The binder covers a patch of an SCP domain-containing protein from Ancylostoma, where helices meet a loop rich in polar and basic side chains. The starting design lays two helices across this surface.

Target sequence: MQDHQINKFLNAHNLRRQHLALGQLVKRNGNRLPTAANMLKMKYNCSLEAAALTHARLCTNTGSSGRANIGENIARISKSVAHNKLQAIEKAVSSWWKQSRGSVNIGQKAYYRARHTPVAQFVQMAWSSTYMLGCGIAGCTGFYSIVCQYYPAMSDVFDVTIYQPGTPCSACPAGSTCTDAALCNMN

Starting binder: DEDEKKKYKEQMDKLADEYDDFKFEVVYKYPDTKKKMSKKERKLYKKYVKKKIKQFFKMFDEIKKKLQ

A model of the two together, with the target as the first chain:
């Protein structure tokens, strides 16, 4: 993966996580999701990238077979609407995040409920304890295939928090520092 | 009323897309663009960004009132 593609994936995730943590995400009903006390800043991981790129090159519309505690988001972006890989990356990340404005609302406690499975792509991106990201993009016939993998994965059980509501950085893990006024940066 | 609420929800969604574009194109790219800016230009840029964010949230609040 080229450095500018890596930076595009990583910054597109962290900008959105910062946006959410600062209380700037507006749902379709006009309400804001709560600020996040414990949103970790994601760091890029080359092992996750290698797995994501291997799967992206298959040009399928299905997820990989999965590994324990590894989350995954996939997208196909038509070459008719994305004229290069950077445009396709932004459209993919945006499409996952836009699930936050879908028909299923995330409540003000920021809990992951069984009814939220249709917006799981957003939930994985917003998962506060997820701190590693690795992604791949491949050119296929007529579309770009995009895969991102996440460590640790979002919960596979329901009725747990996506993130802890509260003042940004007020519940950062010990040894981390607050950056971007909103994200817990693990050293 | 269902039709009117659908109209305002679509307006909300469109405004949210515009705000995301602003954050990505302006705020996200700032580290690269500040290399080409004077100290005075950086100060004006930060004021501009803050003002635009306030404007977006005023518009969000206006649409939210119509959804009530």
């Amino acid at each position: 993966m080229q450095d500018h593609q890596i930076n595009k994936f990583l910054n597109a995730h962290n900008l959105r996580r910062q946006h959410l943590a600062l209380g700037q995400l507006v749902k379709r009903n006009g309400n804001r999701l709560p600020t996040a006390a414990n949103m970790l800043k994601m760091k890029y991981n080359c092992s996750l990238e290698a797995a994501a790129l291997t799967h992206a090159r298959l040009c399928t519309n299905t997820g990989s077979s999965g590994r324990a505690n590894i989350g995954e988001n996939i997208a196909r972006i038509s070459k008719s609407v994305a004229h290069n890989k950077l445009q396709a990356i932004e459209k993919a990340v945006s499409s996952w995040w836009k699930q936050s404005r879908g028909s299923v609302n995330i409540g003000q406690k920021a809990y992951y409920r069984a009814r939220h499975t249709p917006v799981a792509q957003f939930v994985q991106m917003a998962w506060s304890s997820t701190y590693m990201l690795g992604c791949g993009i491949a050119g296929c016939t007529g579309f770009y295939s995009i895969v991102c993998q996440y460590y640790p994965a979002m919960s596979d059980v329901f009725d747990v928090t996506i993130y802890q509501p509260g003042t940004p950085c007020s519940a950062c893990p010990a040894g981390s520092t607050c950056t971007d006024a909103a994200l817990c940066n693990m050293n | 009323d269902e039709d009117e609420k659908k109209k305002y929800k679509e307006q909300m969604d469109k405004l949210a897309d515009e705000y995301d574009d602003f954050k990505f194109e302006v705020v996200y790219k700032y580290p690269d663009t500040k290399k080409k800016m004077s100290k005075k230009e950086r100060k004006l840029y930060k004021k501009y960004v803050k003002k635009k964010i306030k404007q977006f949230f005023k518009m969000f609040d206006e649409i939210k009132k119509k959804l009530q």

Every structure and binding outcome here is a computational estimate, and none has been measured. Each round makes one edit to the template, the best binder so far.

What does F24M do in the binder's first helix? The modelled interaction gets stronger, and the edit enters the template. Phe24 rests only on the target's Leu15, whereas Met24 also reaches Ala12, Arg16 and Glu90, perhaps because a flexible chain follows this surface better than a rigid ring. The binder's Asp20 also trades its salt bridge with target Arg101 for one with Arg16, coming close to the like-charged Glu90.

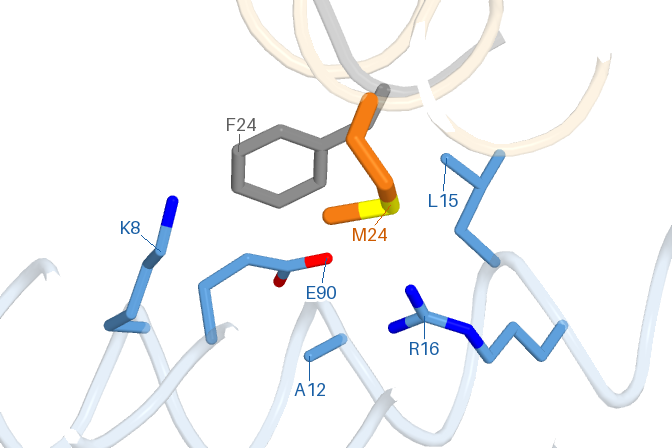
F24M, with the old side chain gray, the new one orange, and the target's Lys8, Ala12, Leu15, Arg16 and Glu90 blue. These views use one predicted model apiece and draw its polar contacts as dashes; the discussion ignores those that don't recur across predictions.

How does F60W fare in the second helix? Computed binding goes down, so Phe60 stays. Tryptophan keeps the contact with target Val26 and adds packing and a backbone hydrogen bond at Gly30. The binder's Phe56 gains Val26 too, but its Met12 loses target Arg28. These contacts do not clearly explain the decline.

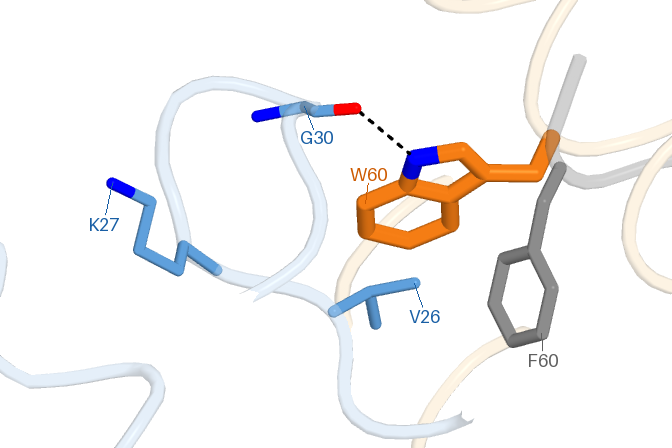
F60W beside the target's Val26, Lys27 and Gly30.

What follows from K23L, in the first helix? This is a better predicted binder and becomes the template. Lys23 packs against the target's His19 and hydrogen-bonds to it; leucine keeps only the packing, and the binder's Met24 loses target Leu15. A nonpolar cover may suit the histidine ring better than a charged chain that is costly to strip of water.

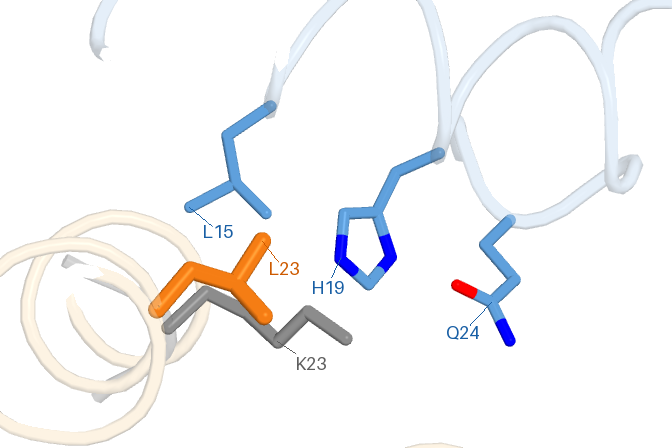
K23L near the target's Leu15, His19 and Gln24.

And V27G, one turn along? The modelled interaction gets much stronger, and Gly27 is carried forward. Both residues only graze target Leu15, but the pose shifts. The binder's Tyr19 swaps its hydrogen bond to the Gln24 side chain for one to that residue's backbone, and packs on target Gln24 and Val26. Binder Asp20 leaves both Arg16 and the repulsive Glu90. Removing the side chain probably lets the helix settle more comfortably.

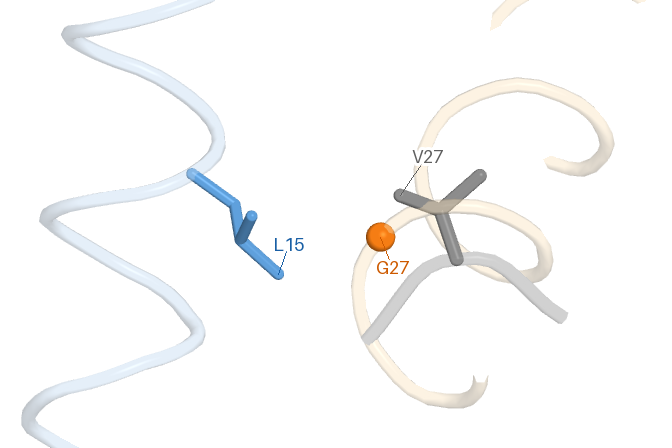
V27G opposite the target's Leu15.

Does L44E, in the second helix, matter? Computed binding hardly moves, and the template stands. Neither residue touches the target steadily, which likely explains why the added charge is tolerated. Elsewhere, the binder's Asp13 loses a salt bridge to target Lys98 at no evident cost.

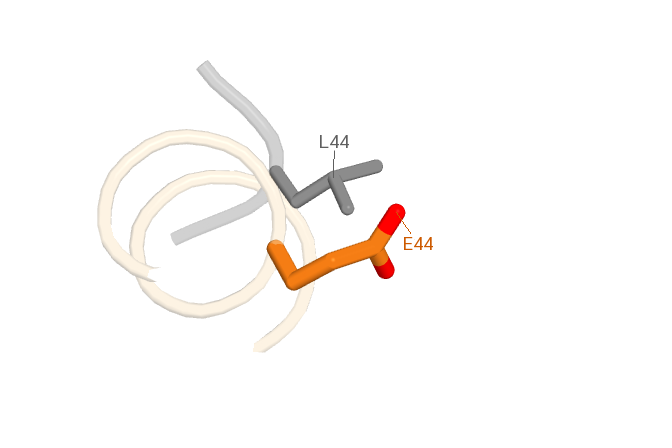
L44E, with no target residue close enough to be drawn.

What happens with G27L? The predicted effect is strongly negative, so glycine remains. Leucine, too, merely brushes target Leu15, yet the pose moves and the binder's Tyr19 loses its backbone hydrogen bond and packing at Gln24 and Val26. New contacts, from binder Met12 to Arg28, Asp20 to Arg16 and Met24 to Glu90, do not compensate. Valine and leucine both seem to obstruct the seating that glycine allows.

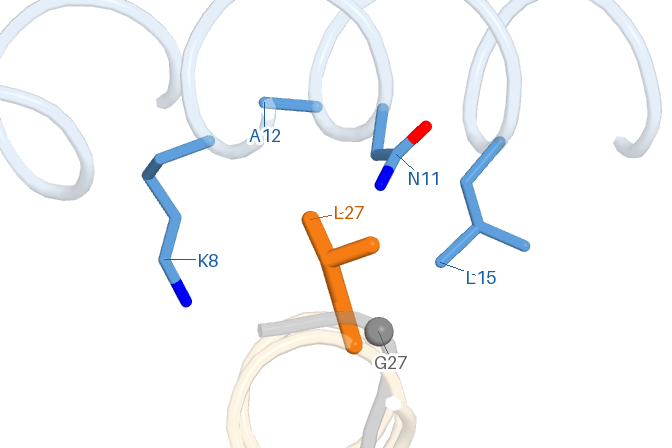
G27L, with the old binder laid onto the new pose, by the target's Lys8, Asn11, Ala12 and Leu15.

What about D17E, in the first helix? Predicted binding is essentially level, and Asp17 stays. Either acid forms salt bridges with the target's Lys98 and Arg101, although binder Asp13 loses Lys98. These long, flexible basic partners can apparently accommodate an extra methylene group.

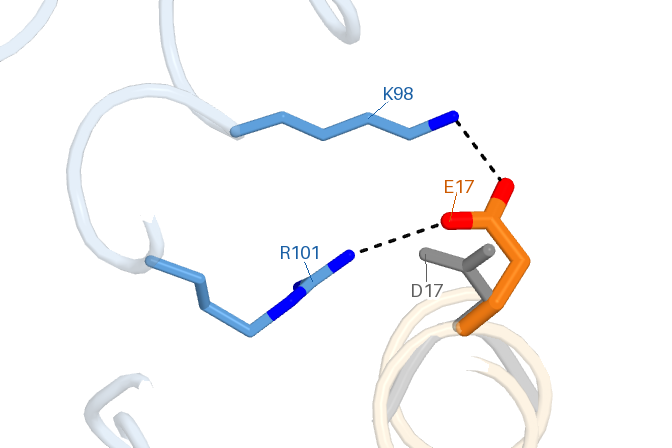
D17E facing the target's Lys98 and Arg101.

How does the complex respond to Y28W, in the same helix? The edit is predicted to destabilize it greatly and is dropped. Tyr28 lies against the target's Lys8, Asn11, Ala12, Leu15 and Glu90, and hydrogen-bonds to Glu90. Tryptophan reaches only Asn7, Lys8 and Asn11. Binder Tyr19 also loses its hold on Gln24 and Val26, while Phe57 gains Gln24 and Asp20 returns toward Arg16 and Glu90. Tyrosine's narrower ring and hydroxyl probably both contribute to its fit.

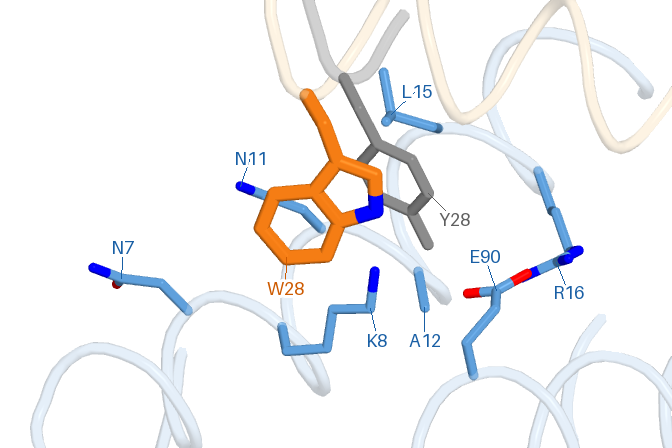
Y28W among the target's Asn7, Lys8, Asn11, Ala12, Leu15, Arg16 and Glu90.

What comes of P31L, further along that helix? Computed binding goes up, and Leu31 joins the template. Proline makes no lasting target contact, while leucine packs on Asn11 and Leu15, extending the nonpolar cover. Replacing proline may also steady the helix. Elsewhere, binder Ile53 gains target Gln24, and Asp13 loses Lys98.

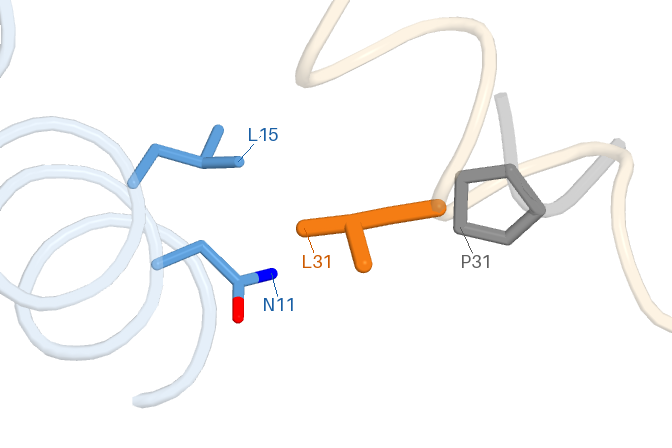
P31L next to the target's Asn11 and Leu15.

Where does L23N lead? It gives a poorer predicted binder, so Leu23 is retained. Asparagine still touches target His19, but binder Tyr28 loses Ala12 and Ile53 loses Gln24. As with lysine, a polar side chain seems a less suitable partner for the histidine ring.

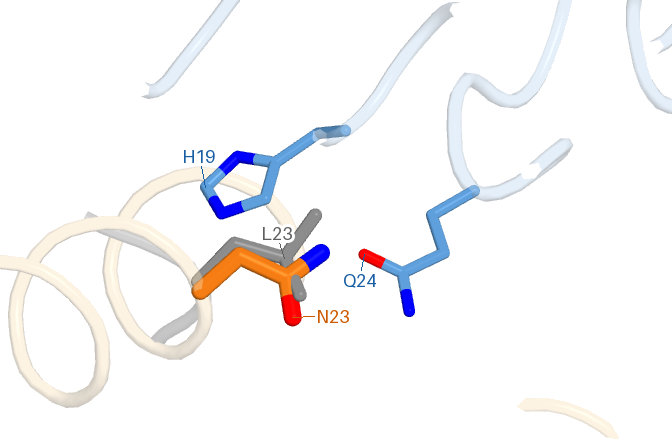
L23N by the target's His19 and Gln24.

What is the effect of A16G, in the first helix? The modelled interaction is about as strong as before, and the template is unchanged. Alanine's methyl rests on target Arg101, which glycine scarcely reaches, suggesting that this contact contributes little.

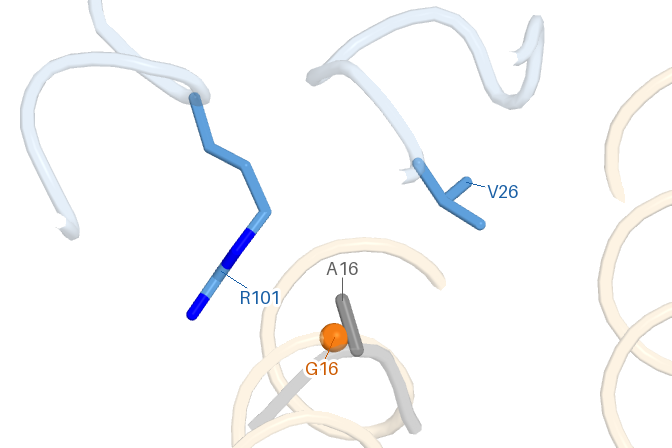
A16G near the target's Val26 and Arg101.

And A16I at the same position? The predicted effect is neutral, and alanine stays. Isoleucine adds the target's Val26 and Arg28 to the Arg101 contact, while binder Ile53 loses Gln24. There is apparently room for bulk here, but no net reward.

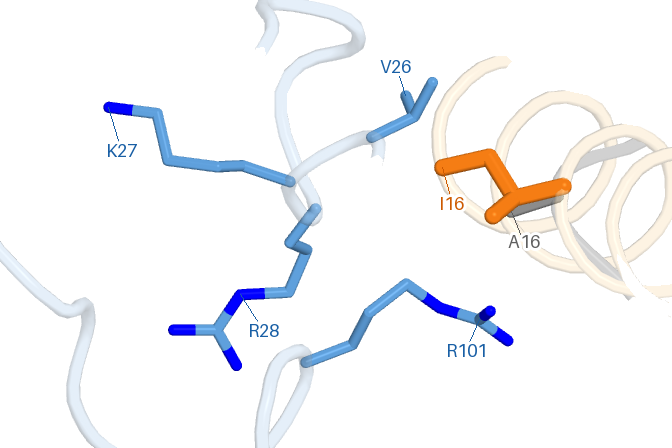
A16I with the target's Val26, Lys27, Arg28 and Arg101.

How does L23V compare? Computed binding holds roughly steady, and the template keeps leucine. Valine packs on target His19 just as leucine does, suggesting that nonpolar character matters more here than exact length.

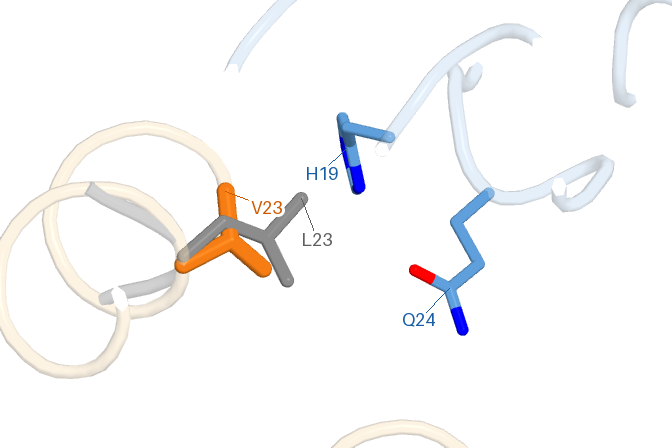
L23V alongside the target's His19 and Gln24.

What does F60Y bring? It is an equally good predicted binder, more or less, and is not adopted. Tyrosine keeps target Val26 and adds Gly30, while binder Asp13 loses its bridge to Arg101 and Lys64 its packing on Asn29. The site seems to accept a single ring more readily than tryptophan's two.

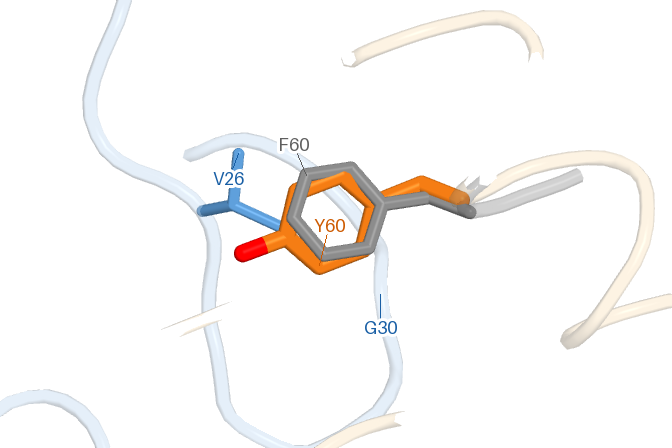
F60Y against the target's Val26 and Gly30.

What changes with A16T? The predicted stability of the complex is much the same, so Ala16 remains. Threonine rests on target Arg101 as alanine does. Binder Asp13 gains a backbone hydrogen bond to that arginine and Lys64 loses Asn29, changes that may offset each other.

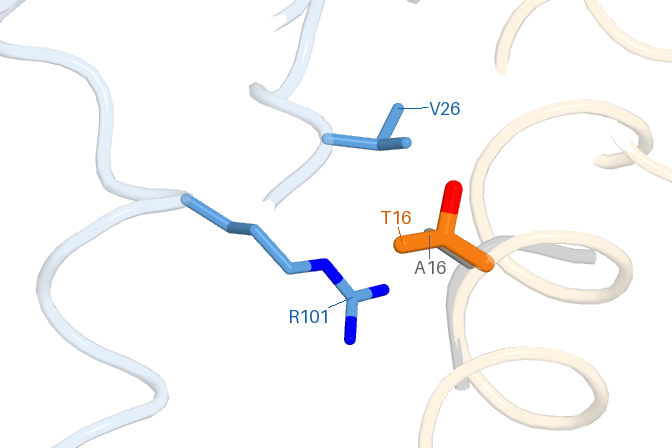
A16T beside the target's Val26 and Arg101.

The best design carries K23L, F24M, V27G and P31L. It is a far better predicted binder than the start, with a confidently modelled interface.

Final binder: DEDEKKKYKEQMDKLADEYDDFLMEVGYKYLDTKKKMSKKERKLYKKYVKKKIKQFFKMFDEIKKKLQ

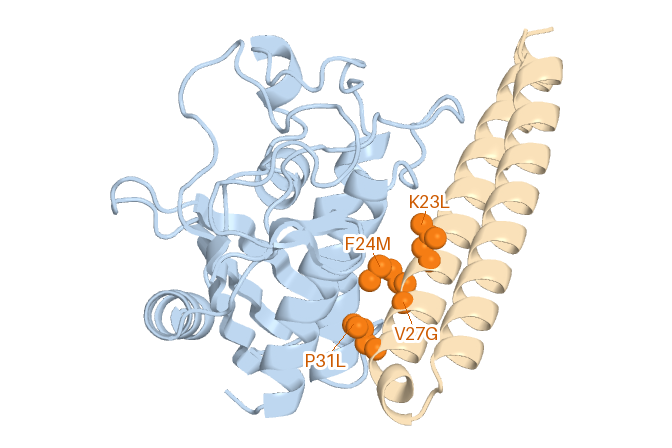
The whole final complex, with the target pale blue, the binder pale orange, and side chains that differ from the start as orange spheres.

Against this target, the predictions favor a first helix with glycine at binder position 27 and tyrosine at 28, lying across the target's Leu15 and hydrogen-bonding to Glu90. Around these they favor nonpolar side chains: leucine or valine at 23 over target His19, methionine at 24 by Leu15 and Arg16, and leucine at 31 on Asn11 and Leu15.

In the favored pose, binder Tyr19 holds the target loop at Gln24 and Val26, helped by Ile53, Phe57, Phe60 and, further along, Lys64. The binder's acids at 13, 17 and 20 meet target Arg101, with 17 also reaching Lys98. Of these supporting positions only 17 and 60 were varied, accepting glutamate and tyrosine respectively, while 16 and 44 tolerate the replacements tried. The predictions argue most strongly against bulk at 27 and tryptophan at 28, and also against lysine or asparagine at 23 and tryptophan at 60.